The target was the PTS system lactose-specific EIIA component.

Target sequence: MNTPTIDTEEISFQIITCAGDALSKMHQALACSKEKQFSEAARFMQEANASLNEGHNSHTRLLVAESEGACASYSTLLAHAQDSLMNALLAHTLFQEFIEIYQQLHGAHDESFNVNAS

Starting nanobody, numbered sequentially: EVQLVESGGGLVQPGGSLRLSCAASGFTLAMYQMSWVRQAPGKGLEWIGRIDLEGNTDYNPSLESLVTISRDNSKNTLYLQMNSLRAEDTATYYCARDRSGFPWGPSEFDYWGQGTTVTVSS

Modelled complex:
């Protein structure tokens, strides 16, 4: 059913790594958007999303184990992991908005908009 | 400007099939969770299903055997394939963009299409 032993430190590092990878990918996505490379930006955001799903699954395993009596000790490392994950989840939403802004700006600058307006 | 435009609706006989399209502009479709939602005349909204950023799909259990959601990133277009249609599937079908990027989080639909009407009549 459950793992009776859970390595909180290992899970915490896993979460921190997933969150950091996601943030790195989101910054790469934004950089692509500034260069009108929106297909690449989407790919980086999809990769960031996958990393955050992995981090969420790791965090969920810890919560389930705690609810079933396997005790994960609170620690500064675990608190940092949880904060890192939450920050990266919010960042994903915000970076989606930033990328959309760049798409709108480039679309408004595009000469095809002027042709359609005539 | 973000726009979603559904098409492919029309009259179909019971047992028939239809594929609906949702053309997205002003954003990259593959960066967002997308859902199909329908509204039968005089009824509330009924969620049909979604596709997440990784391409995984999740469906309303009551409709799962009838529908398939897919997307074509090169055309920035979302699809809903419907099979074995029944009179009760008569509705206006909408695609909706979800601000949430995650299937395990709460949905928040921020943009909707105008809808395309499907009528199933013998």
């Amino acid at each position: 059913m459950n793992t009776p032993t859970i390595d909180t430190e290992e899970i915490s590092f896993q979460i921190i790594t997933c969150a950091g990878d996601a943030l790195s990918k989101m910054h790469q996505a934004l950089a692509c958007s500034k260069e009108k490379q929106f297909s690449e930006a989407a790919r980086f955001m999809q990769e960031a999303n996958a990393s955050l799903n992995e981090g969420h699954n790791s965090h969920t395993r810890l919560l389930v184990a705690e609810s079933e009596g396997a005790c994960a000790s609170y620690s500064t490392l675990l608190a940092h992991a949880q904060d890192s994950l939450m920050n990266a989840l919010l960042a994903h939403t915000l970076f989606q908005e930033f990328i959309e802004i760049y798409q709108q700006l480039h679309g408004a600058h595009d000469e095809s908009f002027n042709v359609n307006a005539s | 400007e973000v726009q979603l435009v559904e098409s492919g609706g029309g009259l179909v006989q019971p047992g028939g099939s239809l594929r609906l399209s949702c053309a997205a502009s002003g954003f990259t479709l593959a960066m967002y969770q997308m859902s199909w939602v329908r509204q039968a005349p005089g009824k509330g909204l009924e969620w049909i299903g979604r596709i997440d950023l990784e391409g995984n799909t999740d469906y309303n259990p009551s409709l799962e055997s009838l529908v398939t959601i897919s997307r074509d990133n090169s055309k920035n277009t979302l699809y809903l394939q419907m099979n074995s249609l029944r009179a009760e599937d008569t509705a206006t079908y909408y695609c909706a963009r979800d601000r949430s990027g995650f299937p395990w989080g709460p949905s928040e639909f921020d943009y909707w299409g105008q809808g395309t009407t499907v009528t199933v009549s013998s």

All structures and outcomes described here were predicted by a model, and none was measured in an experiment.

## Variant 1: position 53

The first edit changed the binder's Leu53 to Trp. This CDR2 leucine lay against the target's Gln46 and Asn49, and its backbone hydrogen-bonded to Gln46. The modelled interaction got much weaker. No reliable bound arrangement emerged, possibly because the indole was too bulky to sit so near the target helix.

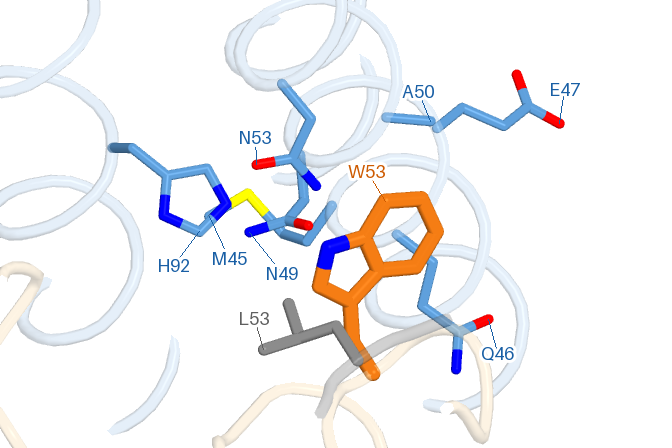
Leu53 to Trp, overlaid on the baseline pose near target Gln46 and Asn49, with the old side chain gray, the new one orange and target residues blue. Each close-up shows one of several predicted models, with close polar atoms joined by dashes; the text follows the consensus of the predictions, so the two can differ.

## Variant 2: position 104

In CDR3, Trp104 was changed to Phe. The tryptophan had hydrogen-bonded to target Asn53 and rested against His56 and Leu89. This variant underperformed the baseline in silico and could not be placed with confidence. Phenylalanine has a smaller ring and no side-chain hydrogen-bond donor, and either difference could have mattered.

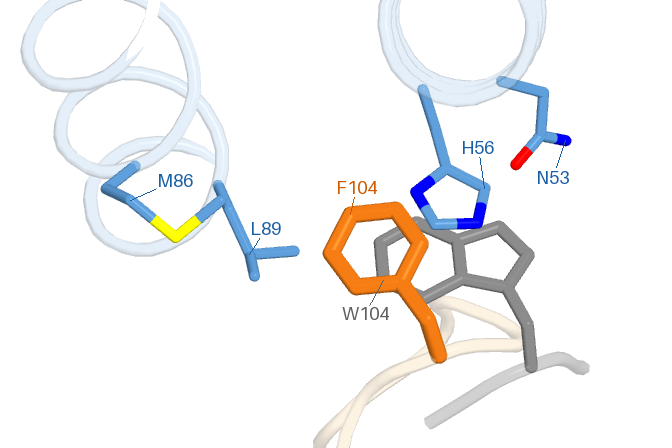
Trp104 to Phe, beside target Asn53, His56 and Leu89.

## Variant 3: positions 54 and 104

Glu54 to Trp was paired with Trp104 to Ser. Glu54, in CDR2, had touched target Ala50 and hydrogen-bonded to Asn53, while Trp104 had met Asn53, His56 and Leu89. The pair was expected to hurt severely. The binding geometry became uncertain, and crowding at one site could not be separated from lost packing at the other.

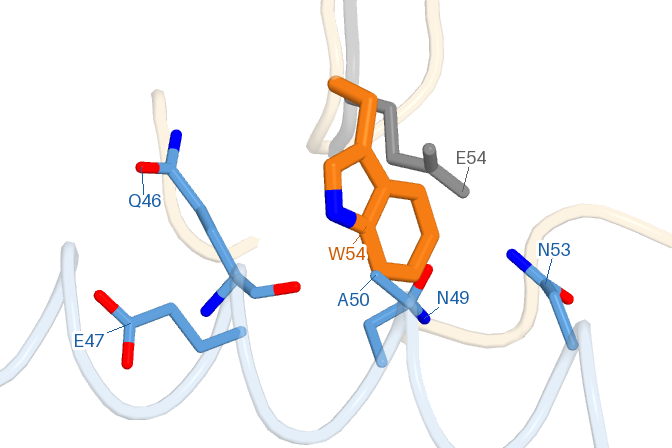
Glu54 to Trp, overlaid on the baseline pose near target Ala50 and Asn53.

## Variant 4: position 97

Arg97 to His altered a CDR3 residue that formed a salt bridge with target Glu100. The variant fell far short of the baseline in silico, with no dependable pose. Histidine is shorter and mostly uncharged at neutral pH, so it probably could not maintain the ion pair.

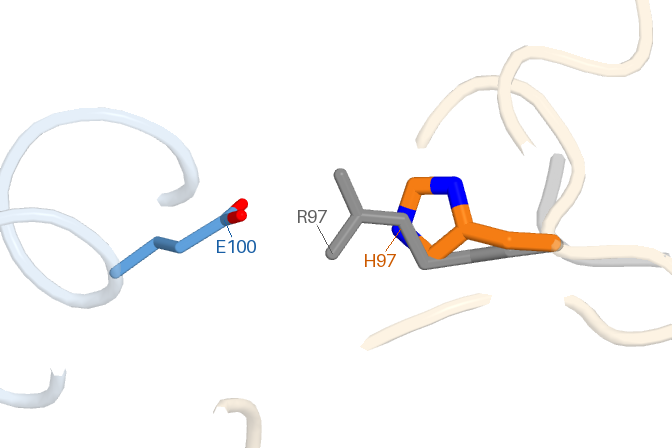
Arg97 to His, overlaid on the baseline pose near target Glu100.

## Variant 5: position 54

Glu54 to Gln replaced the acid that contacted target Ala50 and Asn53 with an amide of similar size. The modelled interaction got much stronger, and this variant became the baseline.

Gln54 still touched Ala50 but exchanged the Asn53 hydrogen bond for bonds to target Asn49 and the backbone of Gln46. Unlike a carboxylate, an amide can donate hydrogen bonds, for instance to a backbone carbonyl, and it costs less to remove from water. Both properties plausibly suited this uncharged patch.

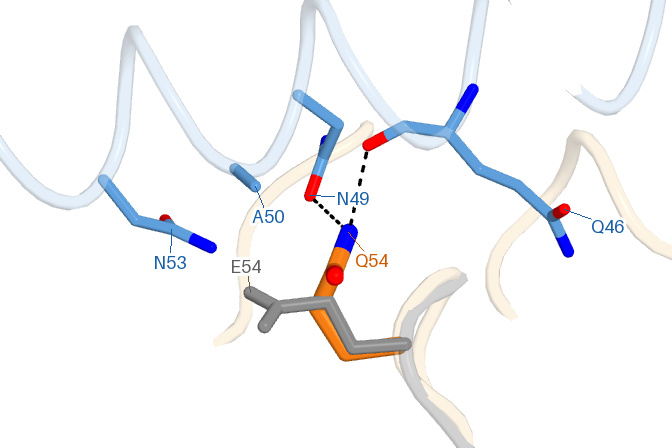
Glu54 to Gln, with target Gln46, Asn49, Ala50 and Asn53.

## Variant 6: position 53

With Gln54 in place, Leu53 to Trp again replaced the leucine lying against target Gln46 and Asn49. The variant underperformed the new baseline badly in silico and had no convincing pose. The same result beside either Glu54 or Gln54 suggested that the difficulty lay with tryptophan itself.

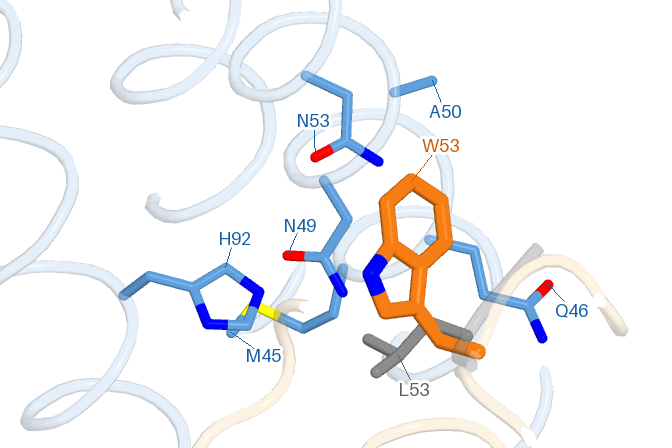
Leu53 to Trp, near target Met45, Gln46 and Asn49.

## Variant 7: positions 102 and 104

Two CDR3 edits came together, Phe102 to Leu and Trp104 to Phe. Phe102 had nestled among target Asn49, Leu52, Leu89 and His92, and Trp104 had reached Asn53, His56 and Leu89. Together they were expected to hurt greatly.

Leu102 retained only Leu89, and Phe104 only His56. The binder's Tyr32 also lost its hydrogen bond to the backbone of target Gln96. The two smaller side chains apparently left much of this surface uncovered.

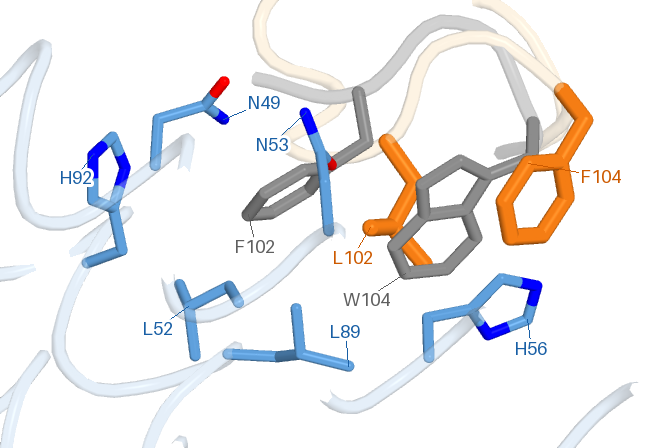
Phe102 to Leu and Trp104 to Phe, facing target Leu52, His56, Leu89 and His92.

## Variant 8: positions 33 and 101

Gln33 to Ile in CDR1 accompanied Gly101 to Ala in CDR3. Gln33 had no persistent target contact, whereas the Gly101 backbone hydrogen-bonded to target Asn49. The variant outperformed the baseline in silico, and both edits were carried forward alongside Gln54.

Ala101 kept the backbone bond, and Ile33 found no lasting partner. Elsewhere, the binder's Asp110 no longer sat close to target Glu97. Reduced repulsion between these acids or a less flexible loop might have helped, but neither edit could be credited alone.

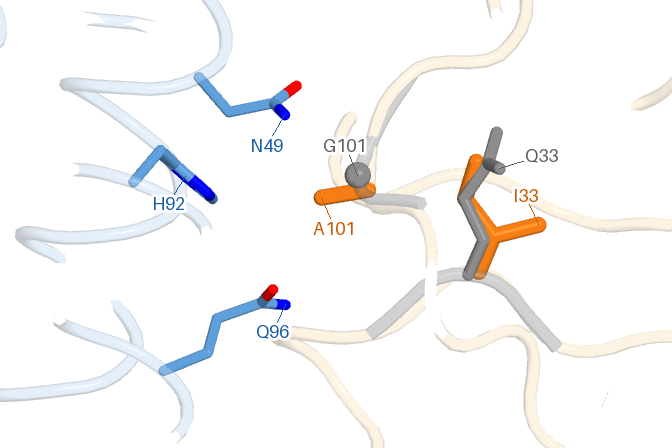
Gly101 to Ala and Gln33 to Ile, with target Asn49, His92 and Gln96.

## Variant 9: position 109

Phe109 to Tyr added a hydroxyl to a CDR3 residue without sustained target contact. The modelled interaction was essentially unchanged, and the baseline was kept. Tyr109 did not engage the target either, which probably explained the tolerance, although the binder's Met31 stopped packing against target Gln96.

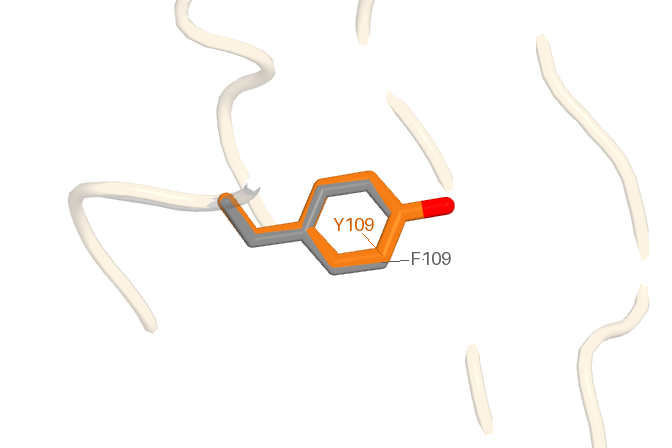
Phe109 to Tyr, with no target residue near enough to show.

## Variant 10: position 102

Phe102 to Glu put an acid in place of the ring that contacted target Asn49, Leu52, Leu89 and His92. The edit was expected to hurt. Glu102 touched only Leu89, and at target Asn53 the binder gained a Pro103 contact but lost the Trp104 hydrogen bond. A charged group was presumably a poor substitute for a broad ring on this partly hydrophobic surface.

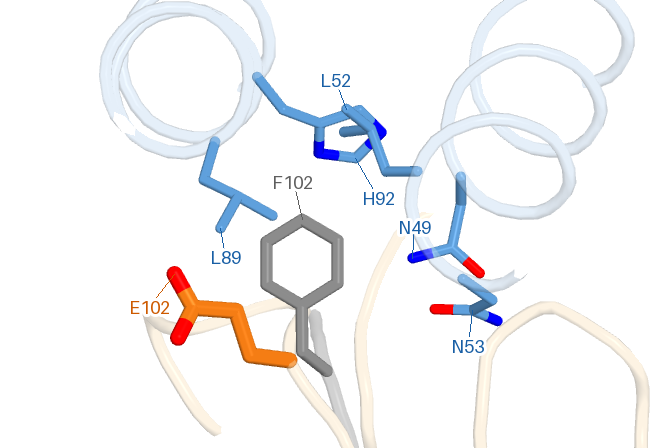
Phe102 to Glu, among target Asn49, Leu52, Leu89 and His92.

## Variant 11: positions 30 and 97

Ala30 to His was combined with Arg97 to Glu. The backbone of Ala30, in CDR1, had hydrogen-bonded to target Gln46, and Arg97 had paired with Glu100. A far weaker modelled interaction followed, without a trustworthy pose. Repulsion between binder Glu97 and target Glu100 was a likely cause, though His30 may have contributed.

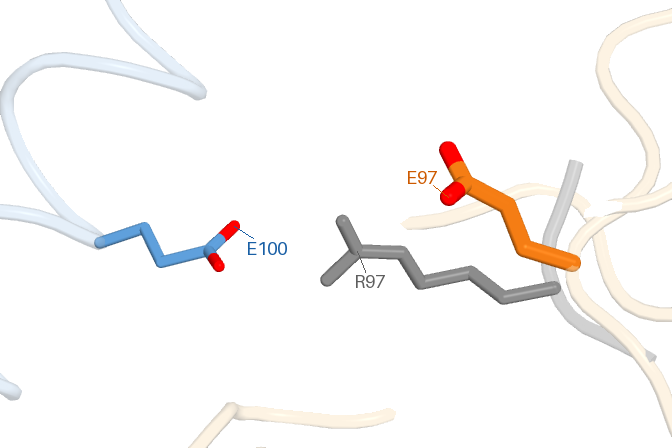
Arg97 to Glu, overlaid on the baseline pose near target Glu100.

## Variant 12: positions 27 and 104

This variant carried Phe27 to Ser and Trp104 to Asn. Phe27, in CDR1, had only grazed target Gln103, while Trp104 had engaged Asn53, His56 and Leu89. In silico, the combination underperformed.

Ser27 hydrogen-bonded to target Glu100, and Asn104 to His56. The binder's Tyr32 gained packing against Glu100, Met31 lost packing against Gln96, and Phe102 traded His92 for Asn53 and His56. The new polar bonds may have been too little to replace the indole's surface, although the edits were not separated.

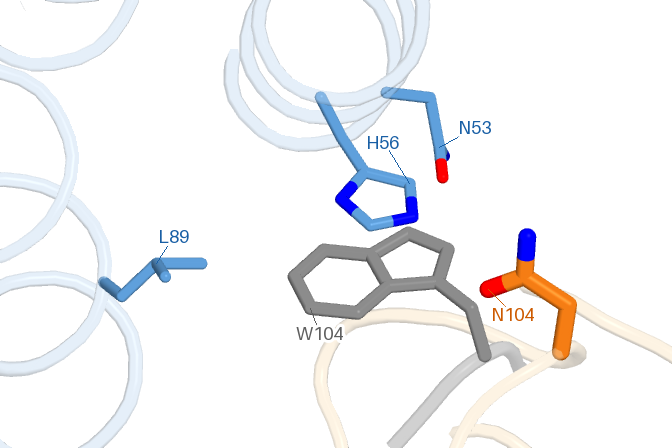
Trp104 to Asn, beside target Asn53, His56 and Leu89.

## Variant 13: positions 30 and 54

Ala30 to Arg was joined by Gln54 to Asp. Both original residues had hydrogen-bonded to target Gln46, and Gln54 also contacted Asn49 and Ala50. The modelled interaction weakened sharply, leaving the pose unresolved. Aspartate restored a negative charge where a neutral amide had been favored, a plausible penalty, but the long Arg30 might also have interfered.

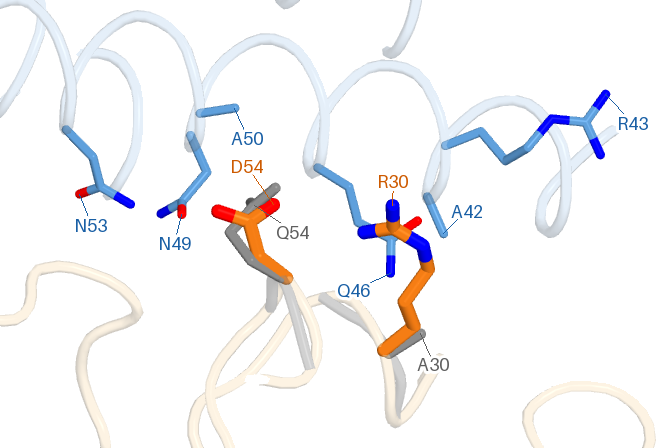
Gln54 to Asp and Ala30 to Arg, overlaid on the baseline pose near target Arg43, Gln46 and Asn49.

## Variant 14: positions 31 and 32

Met31 to Phe and Tyr32 to Val changed neighbors in CDR1. Met31 had fitted among target Ala42, Met45, Gln96 and Ile99, with a backbone hydrogen bond to Gln96. Tyr32 had leaned on Gln96 and hydrogen-bonded to Glu100.

These edits were expected to hurt a great deal, and the model gave no reliable placement. Rigid phenylalanine may have fitted poorly where flexible methionine had sat, and valine lacked tyrosine's reach and hydroxyl.

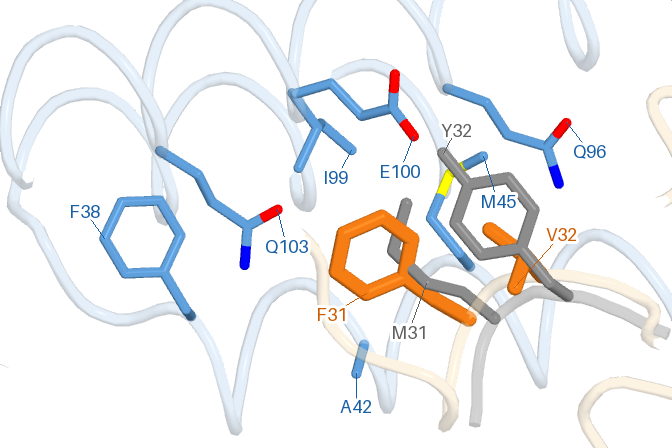
Met31 to Phe and Tyr32 to Val, with target Ala42, Met45, Gln96, Ile99 and Glu100.

## Variant 15: positions 27 and 54

Phe27 to Thr came with Gln54 to Tyr. Phe27 had brushed target Gln103, whereas Gln54 had contacted Gln46, Asn49 and Ala50. The variant underperformed by a wide margin in silico. With its pose uncertain, loss of the amide's hydrogen bonds and disturbance of the CDR1 loop both remained possible explanations.

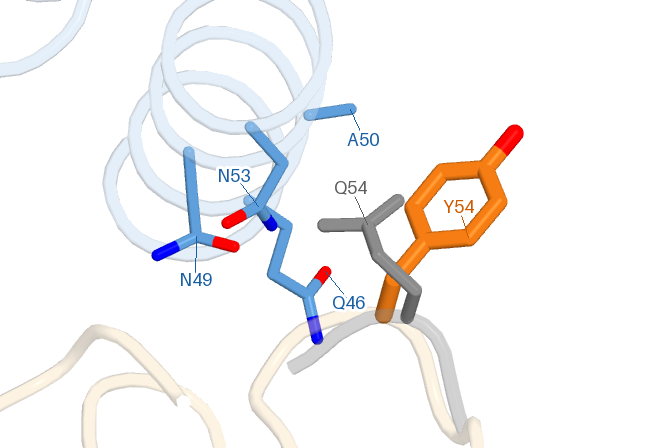
Gln54 to Tyr, near target Gln46, Asn49 and Ala50.

## Variant 16: positions 30 and 53

Ala30 to Phe and Leu53 to Gln altered two residues whose backbones hydrogen-bonded to target Gln46. Leu53 had also packed against Gln46 and Asn49. The modelled interaction got much weaker.

Phe30 lay against target Ala42 and Gln46 but lost its backbone bond. Gln53 kept its own bond and the Asn49 contact, but no longer packed against Gln46. The fit around Gln46 seemed to matter more than added hydrophobic surface, though either edit could have been responsible.

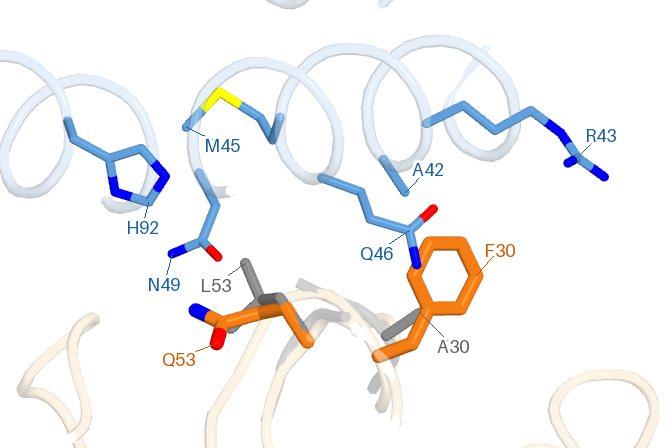
Leu53 to Gln and Ala30 to Phe, around target Ala42, Gln46 and Asn49.

## Variant 17: position 104

Trp104 to Tyr placed a phenol where the indole had hydrogen-bonded to target Asn53 and covered His56 and Leu89. The edit was expected to hurt. Tyr104 preserved these interactions, so the contacts alone did not explain the result. Since phenylalanine had also underperformed, the larger ring system may simply have fitted better.

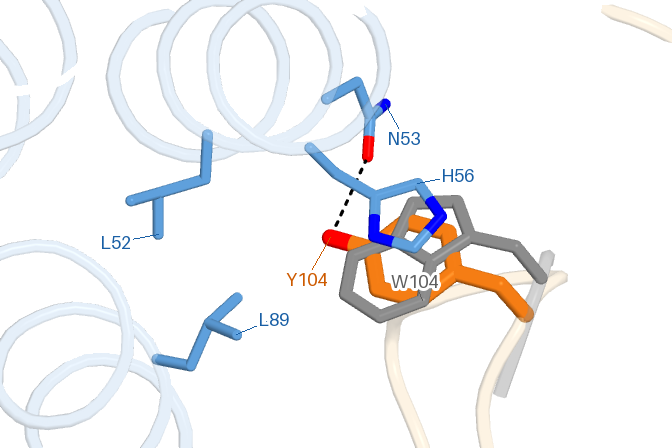
Trp104 to Tyr, with target Leu52, Asn53, His56 and Leu89.

## What the predictions favor

The best design was variant 8, which carried Gln33 to Ile, Glu54 to Gln and Gly101 to Ala. It far outperformed the starting nanobody in silico, and its interface was predicted with moderate confidence.

Final sequence: EVQLVESGGGLVQPGGSLRLSCAASGFTLAMYIMSWVRQAPGKGLEWIGRIDLQGNTDYNPSLESLVTISRDNSKNTLYLQMNSLRAEDTATYYCARDRSAFPWGPSEFDYWGQGTTVTVSS

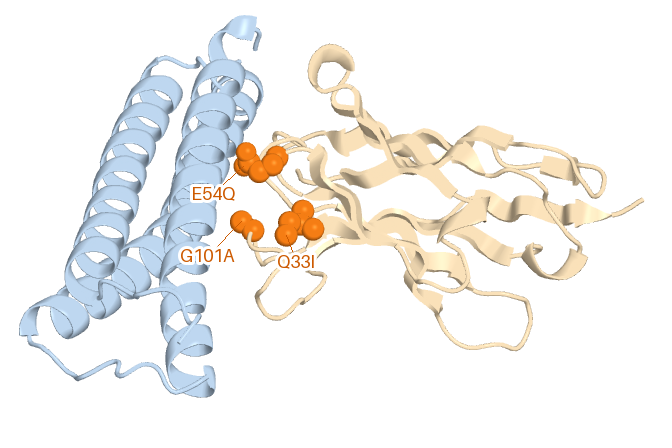
The final complex, with the target pale blue, the binder pale orange and side chains that differ from the start as orange spheres.

Against this helical surface, the predictions favored large aromatics in CDR3: Phe102 over target Leu52, Leu89 and His92, and Trp104 at Asn53, His56 and Leu89. They also favored a long, positive Arg97 opposite target Glu100. In CDR2, the preferred pairing was a medium-sized hydrophobic Leu53 and a neutral, hydrogen-bonding Gln54, both at target Gln46 and Asn49.

In CDR1, the best design kept a small Ala30 by target Gln46, a flexible Met31 among Ala42, Met45 and Ile99, and Tyr32 bonded to Glu100. Support for these, as for binder Ile33 and Ala101, came only from paired edits. The binder's Thr28 hydrogen-bonded to target Gln103 but was never varied.

The predictions argued against tryptophan at binder position 53, an acid at 54 or 102, loss of the arginine at 97 and smaller side chains at 104. Bulky residues at 30 and 54 also looked unfavorable, though each appeared only alongside another edit.